Q: What surface does this 68-residue minibinder cover on its target, a DUF4240 domain-containing protein from Glycomyces?

Target: MPKFGRDDEDWSRLLEAGREFLIERAKLANFTSYTELNAVLERRIGLGFDFDQDADRFAMGQLLGEISKEHMAETGQPFMISSLVYYLNHNDVGPGFYKEAIGLGLLKQKQDRLKFWIDQHKAVFDYYSEK

Starting binder: GITEEDVKEMEKILPQMIKDTAEVRKIVESLPKGSKEWKKELKKYNNMTIASFKFFAFIWKAKKKLEQ

Structure prediction before any mutation:
């Protein structure tokens, strides 16, 4: 079934390229943005998102959630690599991120969101500091 | 350079920044979505959030340098 107007092959390519880039950022102990990630995806695989469209903003959030779930399964670690990605210009520092974290049992609804997000960054940085 | 004592002081500051950011988030949640004041407080919240992240990252890198 197409994901947000993209076929399964293109979505798989987006997942792989996104994961690869986030790991690159993690190894440098750097974070990134939706805009930078999108530019990298367009440059590396010719696929991307138009953030003027609500559907594509939602689609990027879904992509990041899937990247994190796949990464958690692969590493066996209880952290979300998508914590490295922020969205400065909206009220949404990643509402999909916190919803995903709650659904995965990593974050409780009453827990401080910023502290959680910082703790997730620390876990990512620590994991890759020796890689 | 940055010392272990500097890092300990920064680590004491970060929880207060997180607390202050959480208080602004409560203000945002109390305001009518889309209002002028809501937009103003939301921008403040986002700025404080990123400042807290950048400060954390700075502390993390400083700690790693001290381990070398």
């Amino acid at each position: 079934m197409p994901k947000f107007g993209r076929d399964d092959e293109d979505w798989s390519r987006l997942l792989e390229a996104g994961r690869e880039f986030l790991i690159e950022r993690a190894k440098l102990a750097n974070f990134t943005s939706y805009t930078e990630l999108n530019a990298v995806l367009e440059r590396r695989i010719g696929l991307g998102f138009d953030f003027d469209q609500d559907a594509d903003r939602f689609a990027m959030g879904q992509l990041l959630g899937e990247i994190s779930k796949e990464h958690m399964a692969e590493t066996g670690q209880p952290f979300m690599i998508s914590s490295l990605v922020y969205y400065l210009n909206h009220n949404d520092v990643g509402p999909g991120f916190y919803k995903e974290a709650i659904g995965l049992g990593l974050l409780k609804q009453k827990q401080d969101r910023l502290k959680f997000w910082i703790d997730q960054h620390k876990a990512v940085f620590d994991y890759y500091s020796e890689k | 350079g940055i010392t272990e004592e500097d890092v300990k002081e920064m680590e004491k500051i970060l929880p207060q920044m997180i607390k202050d950011t959480a208080e602004v988030r409560k203000i945002v949640e109390s305001l009518p979505k889309g209002s002028k004041e809501w937009k103003k407080e939301l921008k403040k919240y986002n700025n404080m959030t990123i400042a807290s992240f950048k400060f954390f990252a700075f502390i993390w890198k400083a700690k790693k340098k001290l381990e070398q």

A: It covers a target helix running through Leu114, Trp117, Ile118, His121 and Phe125, plus loops around Ala29 and Asn91. The binder's second helix makes most of the contacts, helped by its first. All structures and outcomes here are computed predictions, not measurements.

Q: The binder's Tyr45 has no steady target contact. Is Y45M predicted to be stronger, weaker or unchanged?

A: Much weaker. Met45 settles against the target's Asn89, His90 and Asn91, but the binder shifts, and its first helix loses contacts with Arg113 and Leu114. The new position probably fits less well.

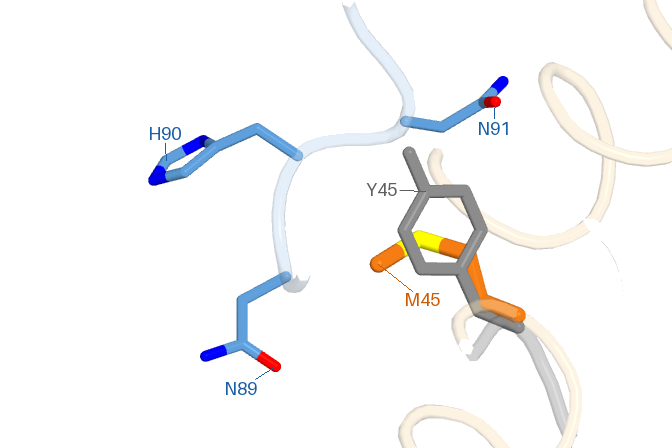
Y45M near the target's Asn89, His90 and Asn91, with the old binder overlaid on the new pose (old side chain gray, new orange, target residues blue). Here and below, any dashes link polar atoms that lie close in one sampled model; the discussion ignores those that don't recur across predictions.

Q: The binder's Phe56 rests on Ile118, His121, Lys122 and Phe125. Is F56D modelled as tighter or looser than the start?

A: Far looser. Asp56 forms a salt bridge with Lys122 and a hydrogen bond to His121, but loses Phe125. Polar bonds apparently cannot replace a ring covering this largely nonpolar patch.

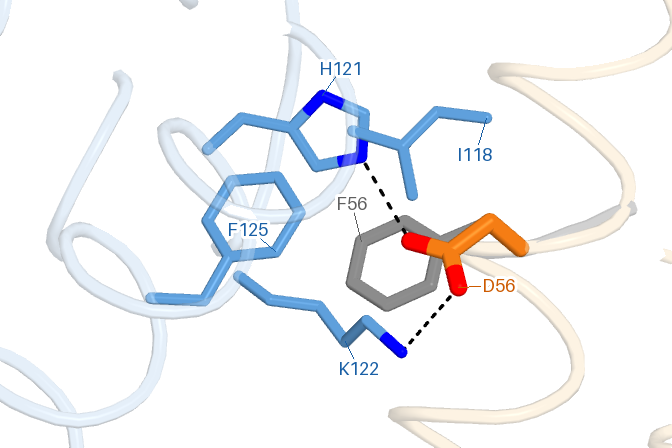
F56D beside the target's Ile118, His121, Lys122 and Phe125.

Q: The binder's Tyr45, Lys54 and Ala57 all lack steady contacts. Is predicted binding lost with Y45W+K54P+A57S?

A: Yes, it declines sharply, and no reliable complex emerges. Proline may disrupt the second helix, but the changes cannot be judged separately.

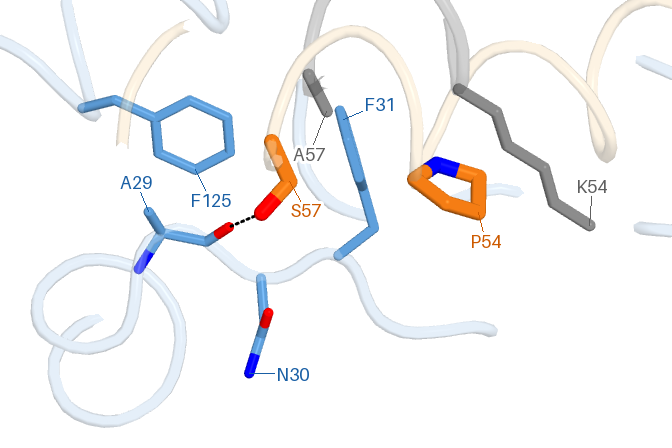
K54P and A57S near the target's Ala29, Asn30, Phe31 and Phe125.

Q: Would F56Y, keeping a ring on the Ile118 to Phe125 patch, be expected to hold more firmly?

A: No, far less firmly. Tyr56 keeps Ile118, Lys122 and Phe125 but loses His121. The site may have no comfortable place for the added hydroxyl.

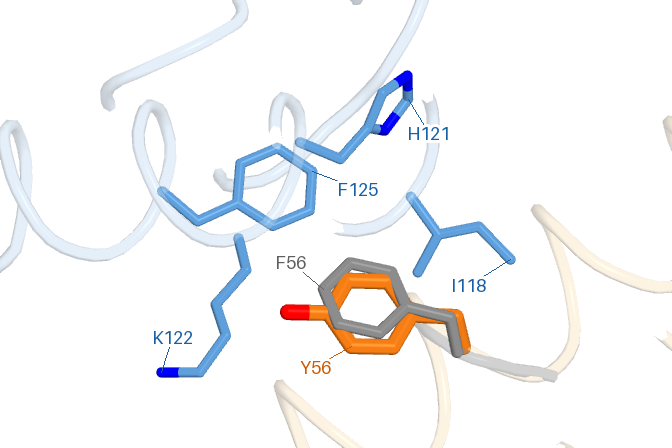
F56Y beside the target's Ile118, His121, Lys122 and Phe125.

Q: The binder's Lys61 lies against Ala29 and hydrogen-bonds to its backbone and to Asn30. Would K61R strengthen the predicted grip?

A: No, it stays roughly where it was, so Lys61 remains. Arg61 keeps only the backbone bond, which either long, positive side chain can evidently supply.

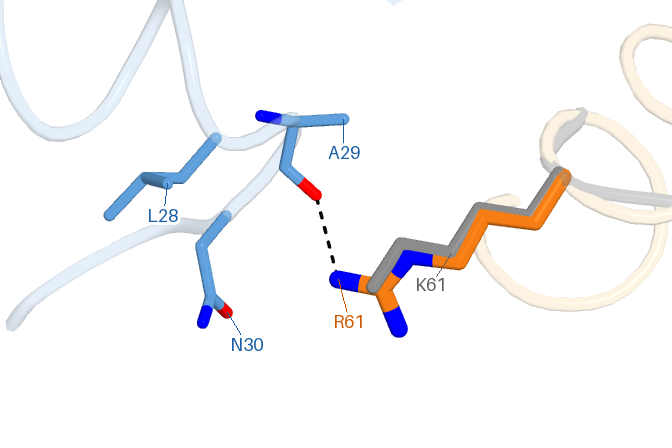
K61R near the target's Leu28, Ala29 and Asn30.

Q: The binder's Leu42 touches Asn91, Phe56 covers its patch, and Lys64 grazes Asp126 and Ser129. Does L42T+F56M+K64L alter the modelled hold?

A: Yes, it loses hold badly, with no dependable placement. Removing Phe56 is a plausible cause, given the earlier mutants, but it is not isolated here.

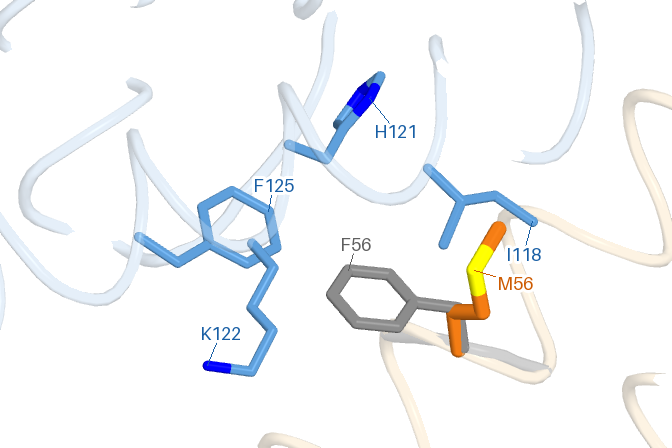
F56M overlaid on the earlier pose, by the target's Ile118, His121, Lys122 and Phe125.

Q: The binder's Ser52 only brushes Leu114 and Ile118. Is S52M predicted to be stronger, weaker or unchanged?

A: Stronger, and it becomes the best design so far. Met52 packs against both, and a nonpolar side chain probably suits them better than a hydroxyl. The binder's Arg25 also leaves the like-charged Arg113 and, along with Val28, meets the target's Val93.

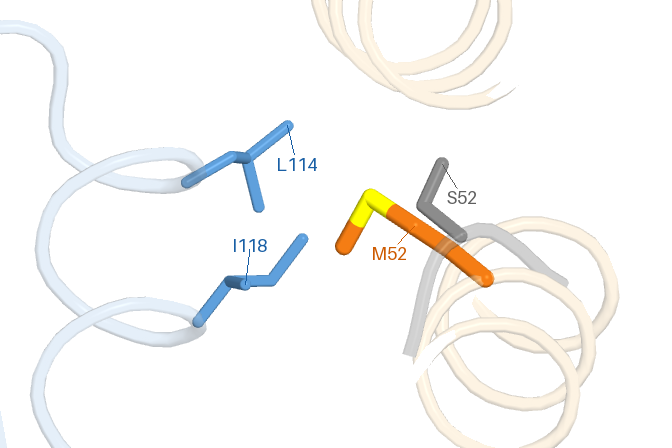
S52M beside the target's Leu114 and Ile118.

Q: With Met52 in place, the binder's Phe53 contacts Phe31, Trp117, Ile118 and His121. Is F53Y modelled as tighter or looser?

A: Looser. Tyr53 loses Phe31 and His121, and the binder's Thr49 comes off Trp117. The larger, more polar ring probably fits this hollow poorly.

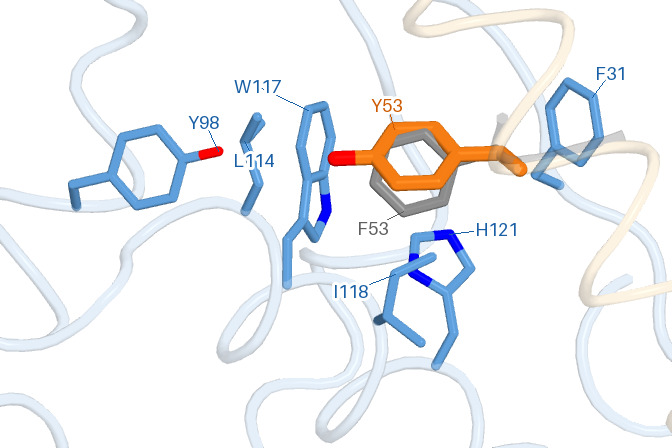
F53Y among the target's Phe31, Tyr98, Leu114, Trp117, Ile118 and His121.

Q: The binder's Ala22 just skims Leu114. Is predicted binding lost with A22V?

A: Yes, it falls steeply. Val22 still only skims Leu114, while Thr49 loses Trp117 and Arg25 nears Arg113 again. Branched valine may disturb the binder's helices, though the contacts hardly explain so large a drop.

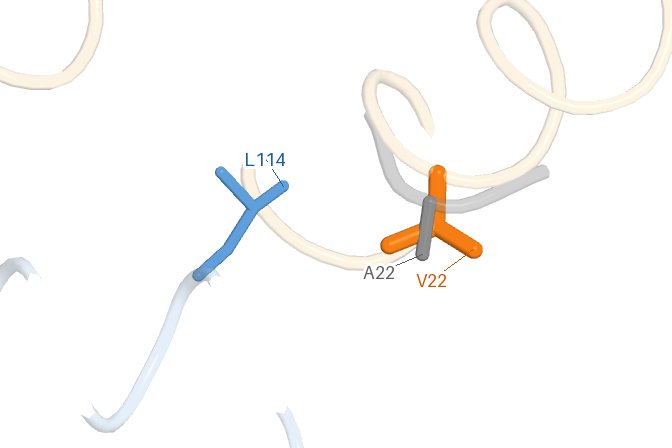
A22V near the target's Leu114.

Q: The binder's Val28 and Glu29 touch Val93, while Trp60 lies on Ala29, Phe125 and Ser129 and hydrogen-bonds to Asp126. Would V28L+E29Y+W60I be expected to hold more firmly?

A: No, far less firmly, and its position is uncertain. Isoleucine lacks tryptophan's broad ring and hydrogen-bond donor, but the other changes may share responsibility.

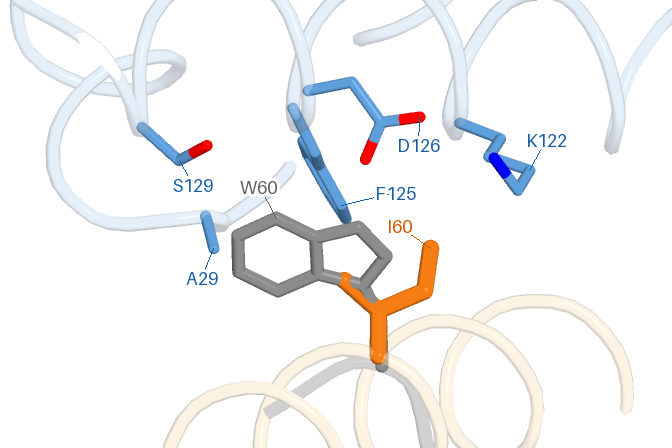
W60I overlaid on the earlier pose, by the target's Ala29, Lys122, Phe125, Asp126 and Ser129.

Q: Would E29L alone, replacing the binder's glutamate against Val93, strengthen the predicted grip?

A: No, it is about level, and Glu29 stays. Leu29 makes no steady contact, suggesting that this position contributes little.

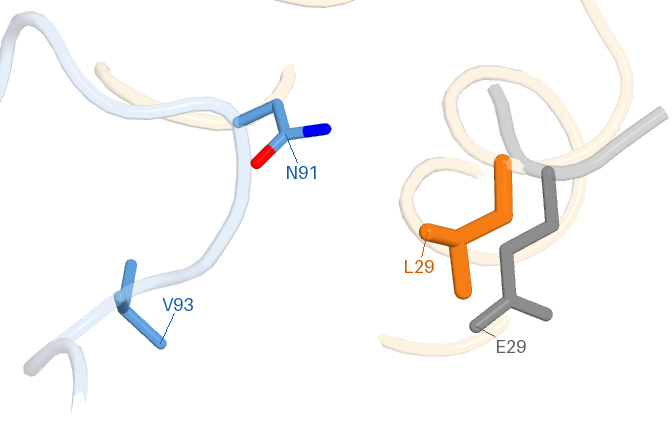
E29L near the target's Asn91 and Val93.

Q: The binder's Lys33 grazes Asn91 and Asp92, while Phe53 and Phe56 flank Ile118 and His121. Does K33R+F53G+F56L alter the modelled hold?

A: Yes, it weakens greatly, leaving no convincing arrangement. Two central rings vanish together and glycine can loosen a helix, so no single cause is established.

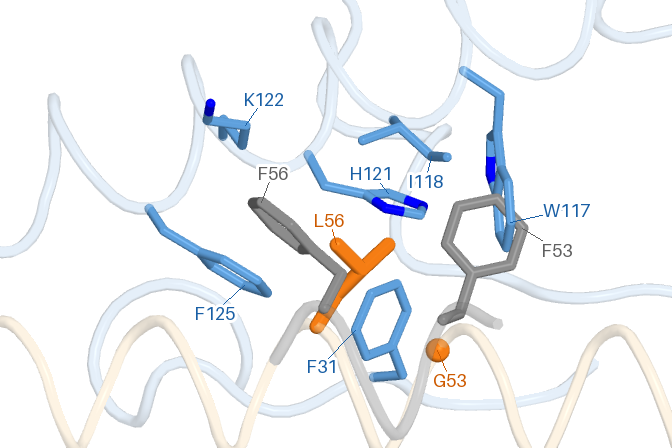
F53G and F56L by the target's Phe31, Trp117, Ile118, His121, Lys122 and Phe125.

Q: F53L replaces just the ring touching Phe31, Trp117, Ile118 and His121. Is it predicted to be stronger, weaker or unchanged?

A: Stronger, so it joins Met52 in the best design so far. Leu53 trades Ile118 for Tyr86 and keeps the rest, while Lys33 settles on Asn91. A compact nonpolar side chain seems to fit better than either ring. The gain comes despite Arg25 approaching Arg113 again.

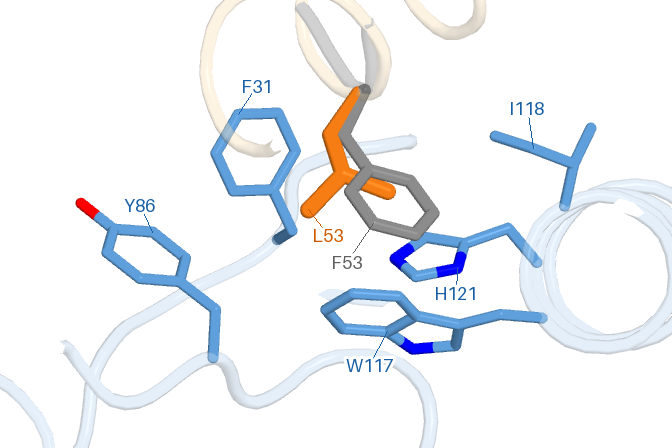
F53L among the target's Phe31, Tyr86, Trp117, Ile118 and His121.

Q: The binder's Phe58 makes no lasting target contact. Is F58H modelled as tighter or looser?

A: Neither, and the change is set aside. His58 also stays clear of the target, which probably explains the indifference.

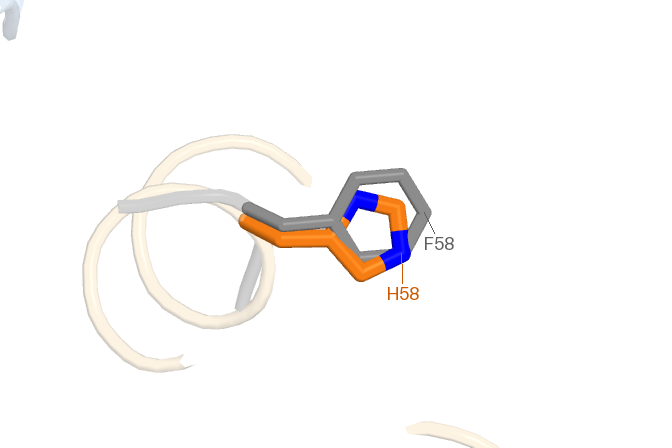
F58H, with no target residue close enough to draw.

Q: The binder's Lys54 now leans on Phe31. Is predicted binding lost with K54R?

A: No, it is preserved without a gain, so Lys54 stays. Arg54 also leans on Phe31, likely through a similar hydrocarbon stem, though Lys33 slips off Asn91.

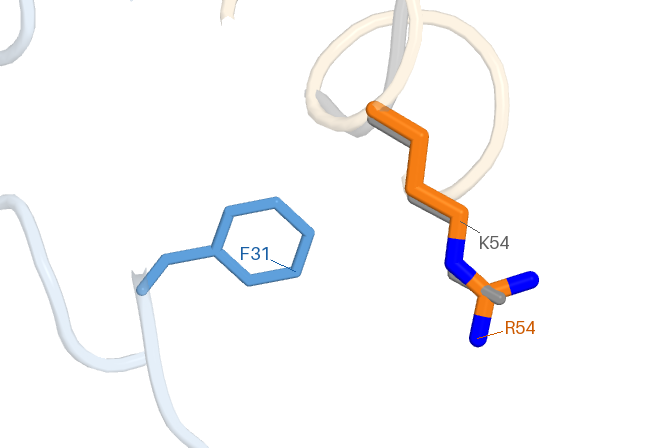
K54R beside the target's Phe31.

Q: The binder's Val28 sits against Val93. Would V28I be expected to hold more firmly?

A: No, about as firmly, and Val28 is retained. Ile28 makes the same contact, so its extra carbon apparently adds little.

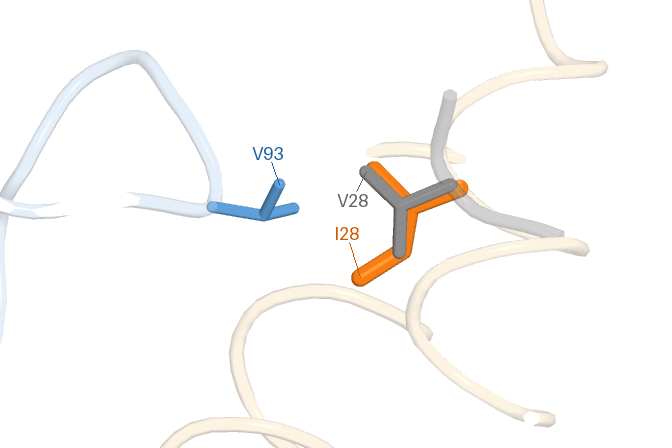
V28I beside the target's Val93.

Q: The binder's Gln16 and Phe58 have no steady contacts, and Met52 lies on Leu114 and Ile118. Would Q16E+M52A+F58H strengthen the predicted grip?

A: Yes, and all three changes are kept. Glu16 and His58 stay off the target. Ala52 retains Leu114, while Leu53 loses Phe31 but gains Leu114 and Ile118. Alanine may leave leucine room while remaining nonpolar and helix-friendly. F58H alone was neutral, but neither M52A nor Q16E is isolated, so the credit is uncertain.

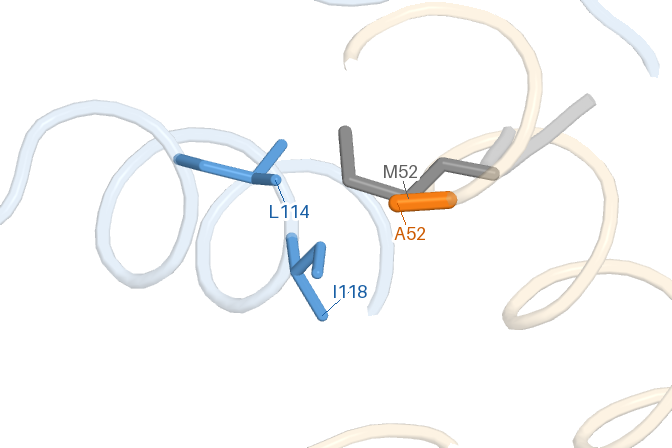
M52A beside the target's Leu114 and Ile118.

Q: Which design is best overall?

A: That last mutant, which is Q16E+S52A+F53L+F58H relative to the start. It is predicted to bind far better than the starting design, with a confidently modelled interface.

Final binder: GITEEDVKEMEKILPEMIKDTAEVRKIVESLPKGSKEWKKELKKYNNMTIAALKFFAHIWKAKKKLEQ

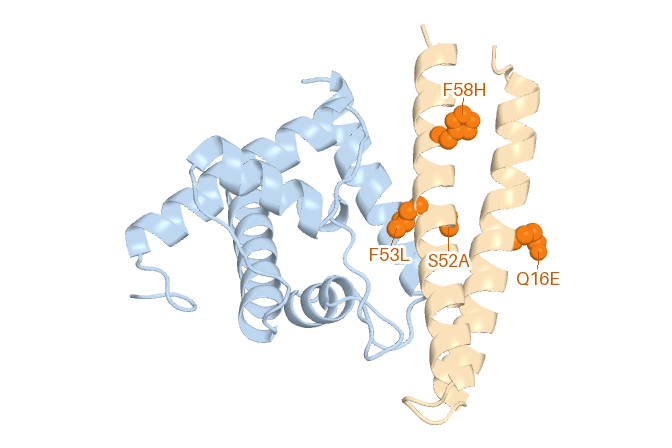
The final complex, with the target pale blue, the binder pale orange and side chains that differ from the start as orange spheres.

Q: What does this target want from a binder?

A: The predictions favor nonpolar coverage of the target helix from Leu114 to Phe125. On the binder, that means phenylalanine at 56, leucine rather than a ring at 53, and a nonpolar residue at 52: methionine improves on serine, and alanine serves in the best combination. Ile18 and Thr49 add packing alongside. Trp60, never changed alone, covers Phe125 and bonds to Asp126, while lysine or arginine at 61 reaches the backbone of the target's Ala29.

The predictions disfavor aspartate or tyrosine at 56, tyrosine at 53, valine at 22 and methionine at 45, where the final design's tyrosine bonds to the backbone of the target's Val93. Binder positions 28, 29, 54 and 58 tolerate the single changes tried, but gain nothing from them alone.